# A Minibinder at the Helical Surface of an FtsK Domain Protein

The target was an FtsK domain-containing protein from Trichomonas vaginalis.

Target sequence: MKIPYSECYLNSITAAIGKQNKGKTLTILKQIIIIANTSPHSHVLIYINHSGSPSDNTFESLKHLIKIPIIYLSQEEAEDYLKNFLMYKELYNTIKKQGLEDKIIDKQRDELFETLSISNFDREFLHSLIFLDDAVKSKLITNEKSYFNQLLTQCRHIQCSFFMAVQYFKALSTNIKSNLSTLFIFSGFSRQQLNVMLYQVNLPMSINELYTQYQQLGEHGKIIVDLNKGGVKFD

Its site was a largely helical surface, where nonpolar side chains lay among charged and polar ones. A 75-residue minibinder met it chiefly through two helices.

Starting binder: MRRRRRRRARREIRRLIRKFFRLLDYYKKNFKGKYIYVSYGGRERRYRYSDSRVFRLLRVFFRILFRLLDALDAD

A model of the two together, with the target as the first chain:
Amino acid sequence: MKIPYSECYLNSITAAIGKQNKGKTLTILKQIIIIANTSPHSHVLIYINHSGSPSDNTFESLKHLIKIPIIYLSQEEAEDYLKNFLMYKELYNTIKKQGLEDKIIDKQRDELFETLSISNFDREFLHSLIFLDDAVKSKLITNEKSYFNQLLTQCRHIQCSFFMAVQYFKALSTNIKSNLSTLFIFSGFSRQQLNVMLYQVNLPMSINELYTQYQQLGEHGKIIVDLNKGGVKFD
Amino acid sequence: MRRRRRRRARREIRRLIRKFFRLLDYYKKNFKGKYIYVSYGGRERRYRYSDSRVFRLLRVFFRILFRLLDALDAD
């Protein structure tokens, strides 16, 4: 079976950069829906916002299309939850790498999954989609020692994909910037701001070529930068 | 299991035990129960992500890790 979207799969780190109400959440959720509906792997969505409430107008309108389990966390809750989640992923990966799967009894494995609140999920190894929404000045992304950042730097070893919605590129740590797979840059930034973003992600494209088309974007238009393949699209 | 692979596996298991003890110390000092929301199959459920659930998770981690050390010693 062909995997239809590898960038959103393993080691996928996506950022949507745009001012308030540009459509960042919508764009990321559409990508998550595609992964959830087309991926052969079991997924869970860990959705992180300010309140931890499952009520969000954009999210509520799309929630029915998300057919994988969703865990809602506030940014305050996320640090502790992700710390536990990282330990689970490290335990699982260590057992698998050392060939010790057959030395774990079923009762202990079942207790682990129930305790992690994943007892309703497929028991096979879970791929995890972690979406930090509305990350204005979030310590999860600005503090390089946060568990969000630690999980992000290990994403290919722990089968996690990360999605972030931020207003400014500077909100992202240097570590996040150097590891991006996909970048959505919404309309409304100045030429100089766009040039700085292109330089920091080493996109080999002249600002003149890019900015001319960028200016023609509608209110919710965006640049789609594929940092793995080195391509740019306008939407 | 070959003696060299067994020795490497034990070392990695002990490394995780040390990490989980540090995590245990953190939660003894800091963690209070919270709720999380989970949505699946069109239904939303609220789970208490309490300090008892966190400590139960750590107990399960330790049980698994110590059993693995015992199994490696028996080989």

All structures and binding changes were computed, not measured. Each trial made replacements in the template, the best binder up to that point.

## Trial 1

R67H and A71E altered the binder's second helix, where Arg67 had rested on target Ile105 and Ala71 on target Lys103. The variant's predicted association was favored over the starting template's, and both replacements were kept. His67 retained the Ile105 contact and hydrogen-bonded to the Lys103 backbone, while Glu71 formed a salt bridge with that lysine. Either new interaction could have helped.

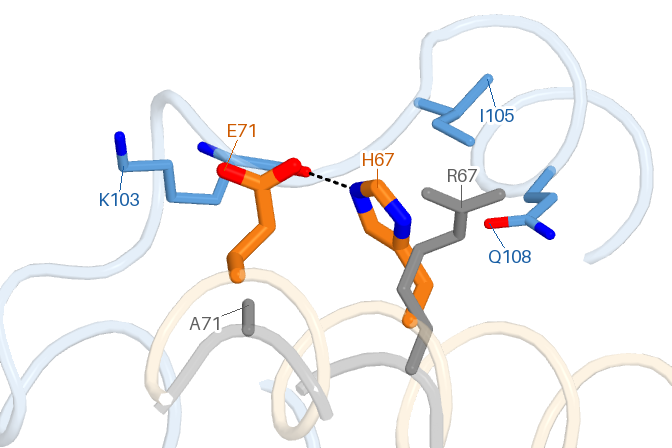
R67H and A71E beside target Lys103, Ile105 and Gln108, with old side chains gray, new ones orange and target residues blue. The close-ups each come from a single predicted structure, whose polar contacts are dashed; a bond that most other predictions lack is treated as absent in the text.

## Trial 2

V54A and L57E lay in the same helix. Val54 had grazed target Asn84, and Leu57 had packed against target Asn84, Thr115 and Leu116. The variant was predicted to bind far more avidly and became the template. Glu57 and the Ala54 backbone hydrogen-bonded to Asn84, and Glu57 also gained packing and a backbone hydrogen bond with target Tyr88. These polar contacts apparently outweighed the nearby like charge of target Glu111 and the loss of binder Glu71's salt bridge.

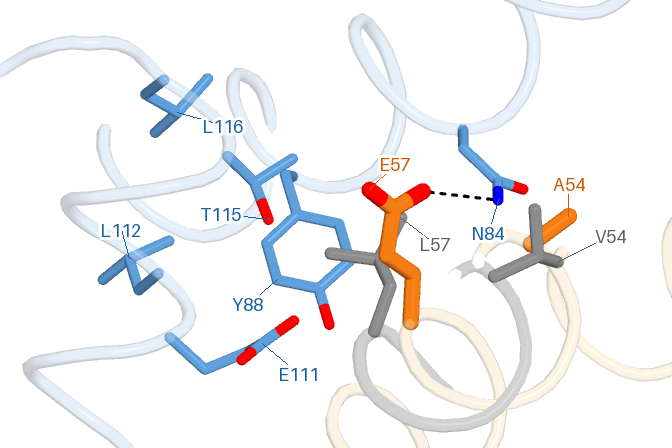
V54A and L57E with target Asn84, Tyr88, Glu111 and Thr115.

## Trial 3

L58I and L65Y replaced second-helix leucines that had only brushed target Asn84 and Leu91, respectively. The pair made predicted binding far worse and was discarded. No reliable pose emerged, and the leucines' slight target contacts did not explain so large a setback.

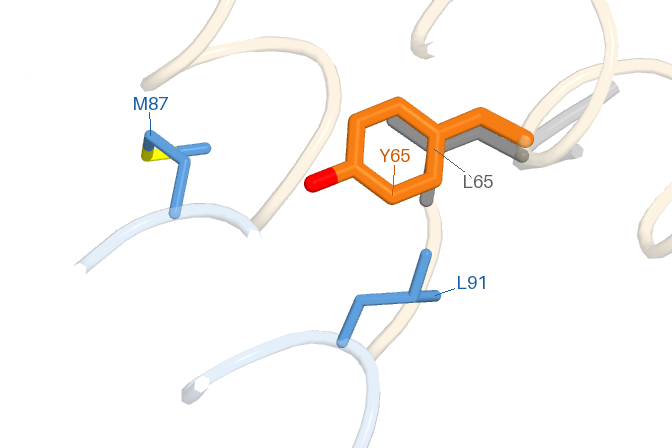
L65Y near target Met87 and Leu91.

## Trial 4

E12H changed a first-helix residue that skimmed target Thr94 and Gln98, while E57W removed the glutamate engaging target Asn84 and Tyr88. By the model's reckoning this was a weaker binder, and the template stood. His12 leaned on Gln98 and Trp57 packed broadly, but binder positions 54 and 57 both lost their hydrogen bonds to Asn84. Bulk seemed a poor substitute for that polar pairing.

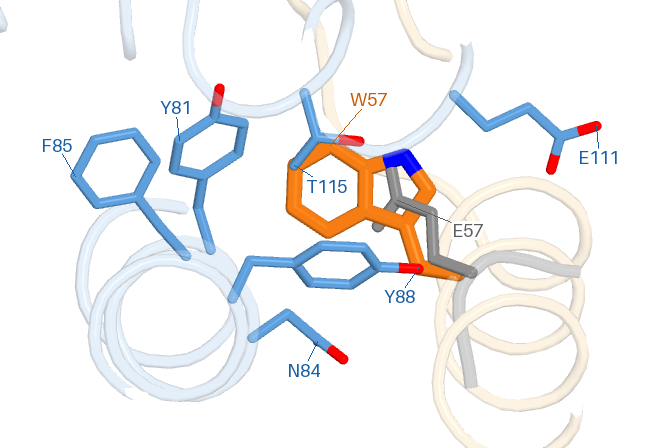
E57W among target Tyr81, Asn84, Tyr88 and Thr115.

## Trial 5

E12D, N30R, S50I and F61L came together. Glu12 had skimmed target Thr94 and Gln98, Asn30 and the loop residue Ser50 had lacked steady partners, and Phe61 had covered target Met87, Tyr88 and Leu91. The computed verdict was an improved binder, and all four were carried forward.

In a shifted pose, Asp12 hydrogen-bonded to Gln98 and Arg30 formed a salt bridge with target Asp80. Leu61 kept Met87 and Tyr88, while Ile50 found no steady partner. The new polar pairs plausibly helped, though no replacement was tested alone.

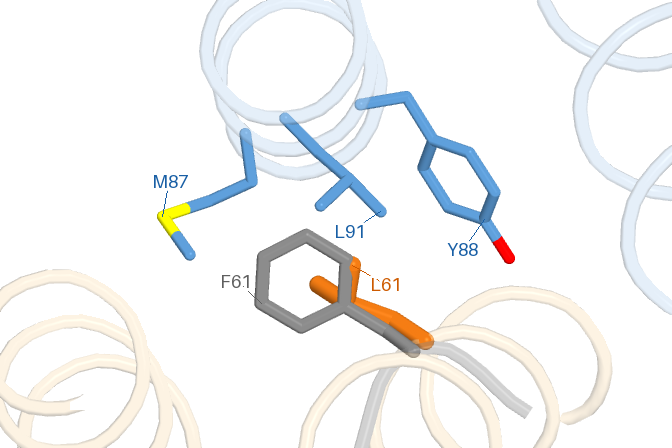
F61L against target Met87, Tyr88 and Leu91.

## Trial 6

R5K, R8Q, L23V and V60Y spanned both helices. Arg5 had hydrogen-bonded to the backbone of target Gln98, which Arg8 grazed; Leu23 had met target Lys83, and Val60 target Tyr88 and Glu111. Predicted association was strongly disfavored relative to the template, which was retained. Lys5 lost the hydrogen bond, Tyr60 traded Tyr88 for target Gln108, and binder Leu61 lost its backbone bond to Tyr88. Several small disruptions may have added up.

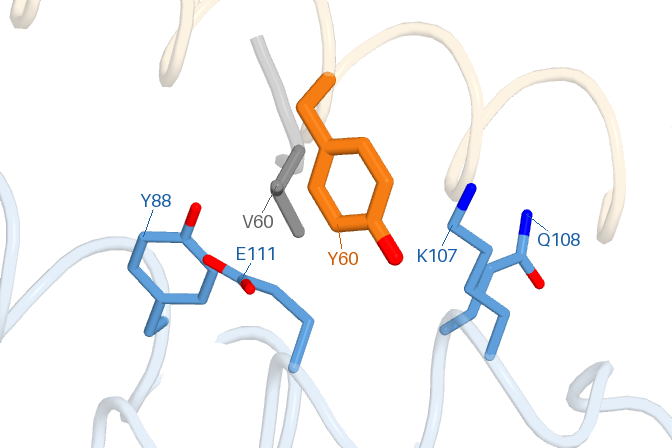
V60Y with target Tyr88, Gln108 and Glu111.

## Trial 7

R8S and D51A changed Arg8, at the fringe of target Gln98, and Asp51, a loop residue without steady target contact. The variant was expected to bind about as avidly as the template and was not adopted. Ser8 hydrogen-bonded to Gln98, but binder Tyr26 lost its bond to target Asp80, perhaps cancelling the gain.

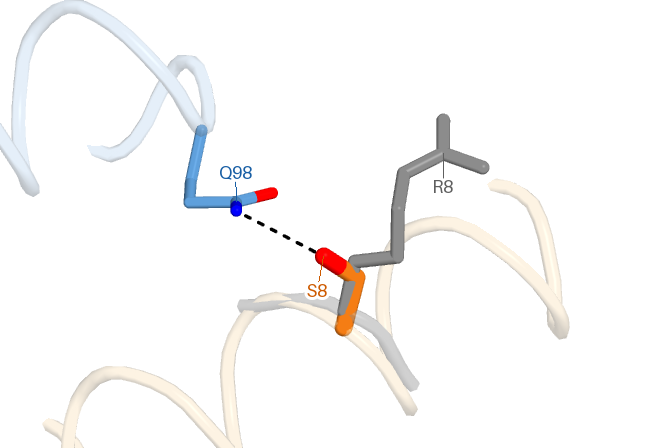
R8S beside target Gln98.

## Trial 8

D12Y removed a hydrogen bond to target Gln98, and I64T altered a second-helix residue packed against target Leu91 and Gln108. Together they made modelled binding far worse, and neither was kept. The pose moved, neither new side chain held the target, and binder Leu16 left target Thr94. Threonine's smaller, more polar side chain probably suited Leu91 poorly, although Tyr12 may have shared the blame.

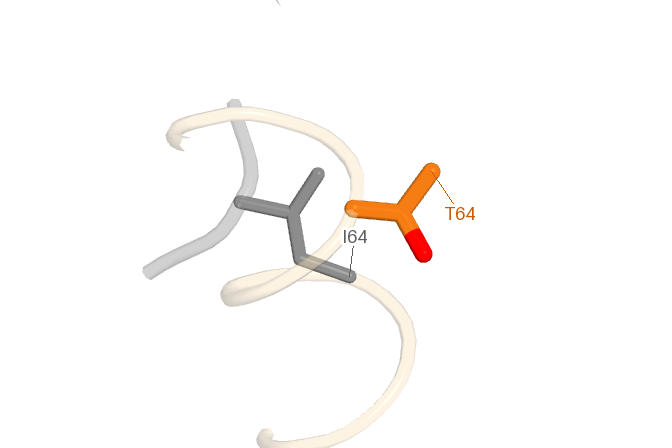
I64T with the old binder laid onto the new pose and no target residue near enough to draw.

## Trial 9

R5V and L68T replaced the arginine bonded to the backbone of target Gln98 and the leucine resting on target Ile95 and Lys103. The model judged this a far weaker binder, so the template remained. No dependable pose was found. Valine has no side-chain hydrogen-bond donor and threonine offers less nonpolar surface, so both contacts may have suffered.

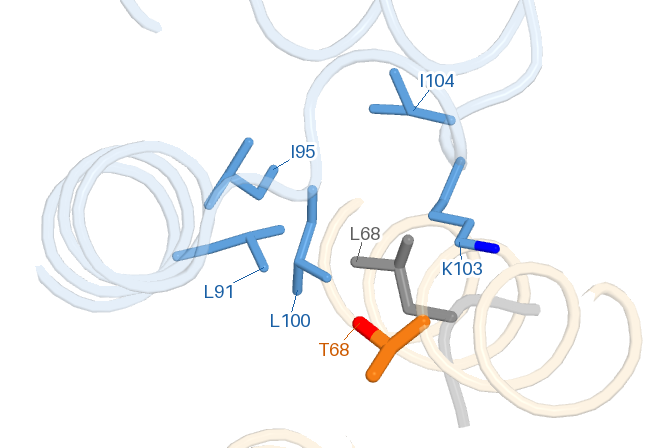
L68T near target Ile95, Leu100 and Lys103, with the variant laid onto the template's pose.

## Trial 10

Y27E and R63E introduced two glutamates. Tyr27 had packed on and hydrogen-bonded to target Asp80 and Asn84, while Arg63 had grazed target Gln108. The predicted verdict was an impaired binder, and the pair was dropped. Glu27 formed a salt bridge with target Lys83, and Glu63 a backbone hydrogen bond with Gln108. These apparently failed to repay the loss of tyrosine's ring and hydroxyl.

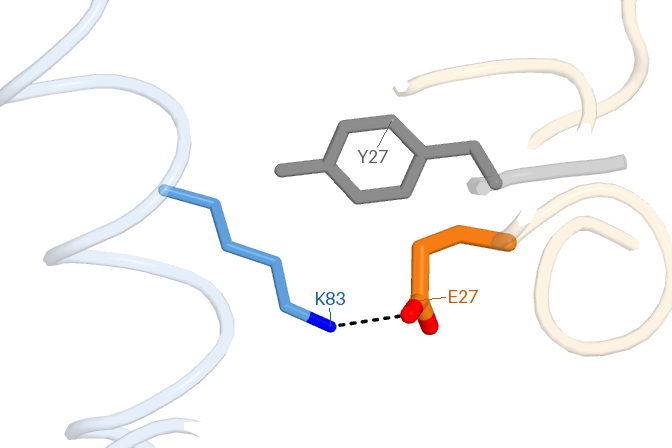
Y27E beside target Lys83, with the old binder laid onto the new pose.

## Trial 11

R8V, R30N, I64H and L68E were combined. Arg8 had brushed target Gln98, Arg30 had paired with target Asp80, and Ile64 and Leu68 had covered target Leu91 and Ile95. Computed association was heavily disfavored, and the template stayed. The variant had no credible pose. Polar groups facing a nonpolar patch were a likely cost, as was removing the salt bridge.

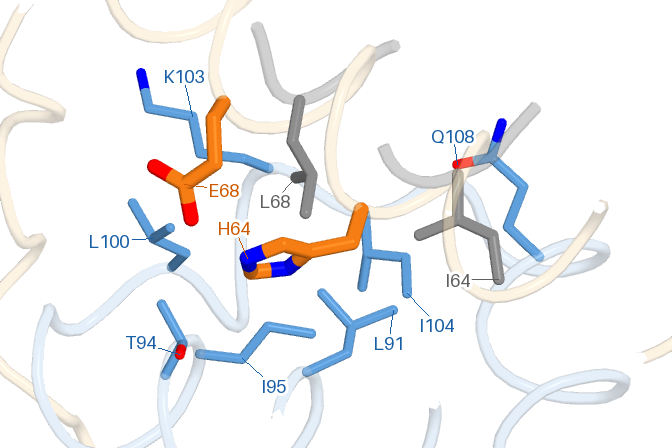
I64H and L68E near target Leu91, Ile95 and Lys103, with the variant laid onto the template's pose.

## Trial 12

L16Y, L23V, Y27F and L61F changed four packing residues. Leu16 had lain on target Glu90, Leu91 and Thr94, Leu23 on target Lys83, Tyr27 on target Asp80 and Asn84, and Leu61 on target Met87 and Tyr88. The variant was expected to bind far less avidly and was set aside. No trustworthy pose resulted. Crowding by Tyr16 and loss of the Tyr27 hydroxyl were possible causes; Phe61 was less suspect, having served in earlier templates.

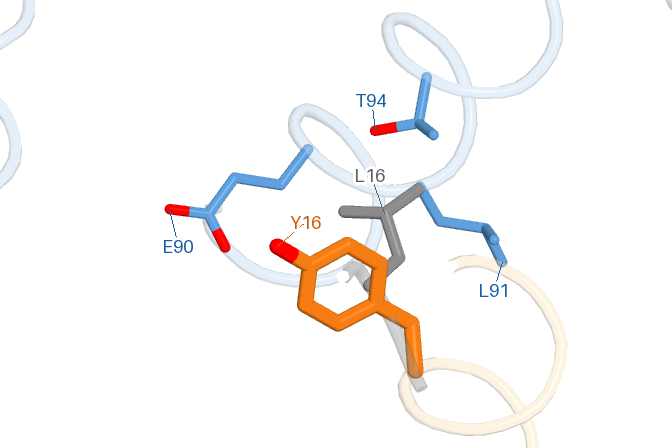
L16Y near target Glu90, Leu91 and Thr94.

## Trial 13

I13V and R30F altered the first helix, where Ile13 had touched target Leu100 and Arg30 had paired with target Asp80. They worsened predicted binding and were not retained. The shorter Val13 scarcely reached Leu100, and Phe30 had no steady partner, suggesting losses of both nonpolar fit and charge pairing.

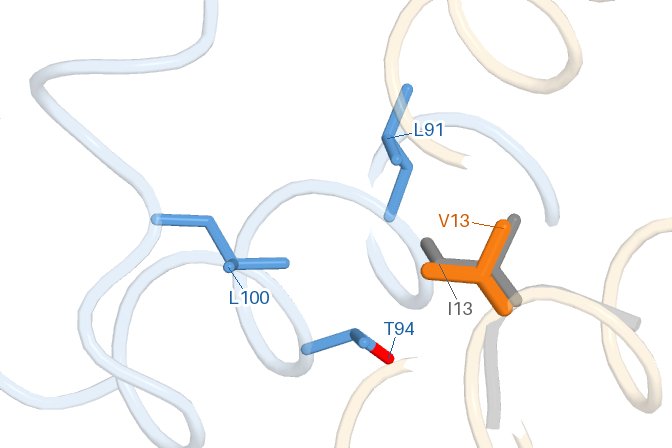
I13V near target Leu91, Thr94 and Leu100.

## Trial 14

R5Y, L23Y, L61I and I64T replaced residues that had engaged target Gln98, Lys83, Met87 with Tyr88, and Leu91 with Gln108, respectively. By the model's estimate the variant was a far weaker binder, leaving the template unchanged. The pose shifted, and Tyr23 met Met87 instead of Lys83. Ile61 and Thr64 still packed against the target, but binder positions 5, 27 and 61 each lost a hydrogen bond, which may have contributed.

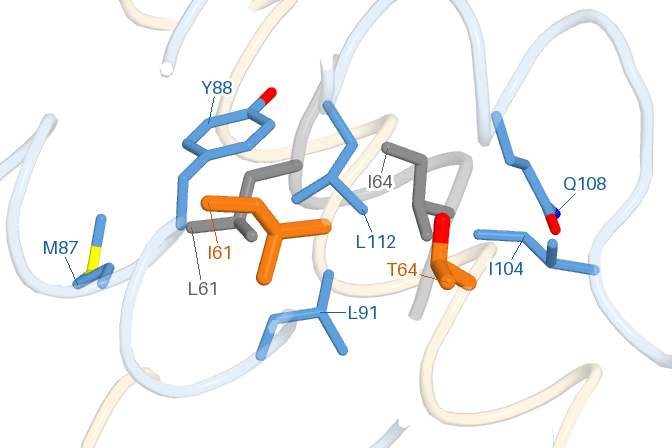
L61I and I64T with target Met87, Tyr88, Leu91 and Gln108.

## Trial 15

A9H, L16K, R53K and L68Y were made together. Ala9 had nestled against target Gln98 and Leu100, Leu16 against target Glu90, Leu91 and Thr94, and Leu68 against target Ile95 and Lys103; Arg53 had no steady partner. The computed verdict was a severely impaired binder, and none was kept. No pose could be assigned with confidence. Added bulk at 9 and 68, or a charge beside Leu91, may have spoiled the fit.

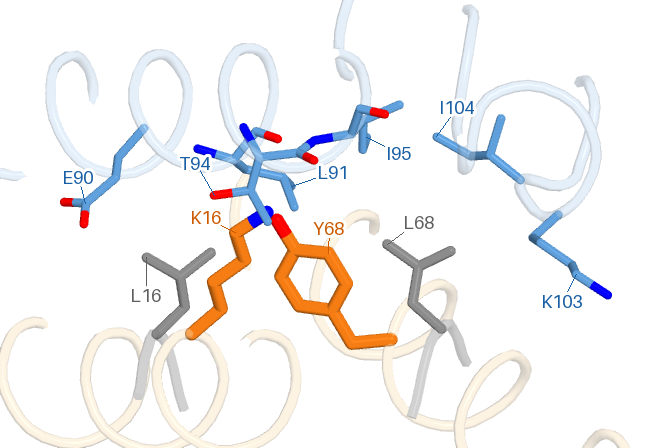
L16K and L68Y near target Glu90, Leu91 and Ile95, with the variant laid onto the template's pose.

## What the predictions favored

The best design came from trial 5 and carried E12D, N30R, S50I, V54A, L57E, F61L, R67H and A71E. Its modelled interface was confident, and its predicted binding was far better than the starting binder's.

Final binder: MRRRRRRRARRDIRRLIRKFFRLLDYYKKRFKGKYIYVSYGGRERRYRYIDSRAFRELRVLFRILFHLLDELDAD

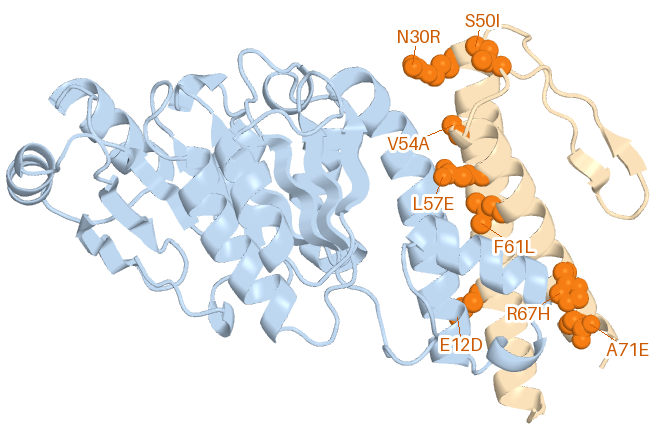
The final complex, with the target pale blue, the binder pale orange and side chains differing from the start as orange spheres.

The predictions favored a nonpolar center of moderately sized side chains. Binder Ile13, Leu16, Leu61, Ile64 and Leu68 covered target Met87, Tyr88, Leu91, Ile95 and Leu100, with the small Ala9 and Val60 alongside.

Around that center they favored matched polar partners. The largest gain came with binder Ala54 and Glu57 at target Asn84 and Tyr88. Binder Tyr27 and Arg30 served target Asp80, binder Arg5 and Asp12 served target Gln98, and binder His67 and Glu71 served target Lys103.

Because replacements always came in groups, individual preferences remained inferences. The patterns to avoid were polar or bulkier residues at binder positions 16, 64 and 68, aromatic rings at 12, 30 and 57, and removal of the hydrogen-bonding groups of Arg5 and Tyr27.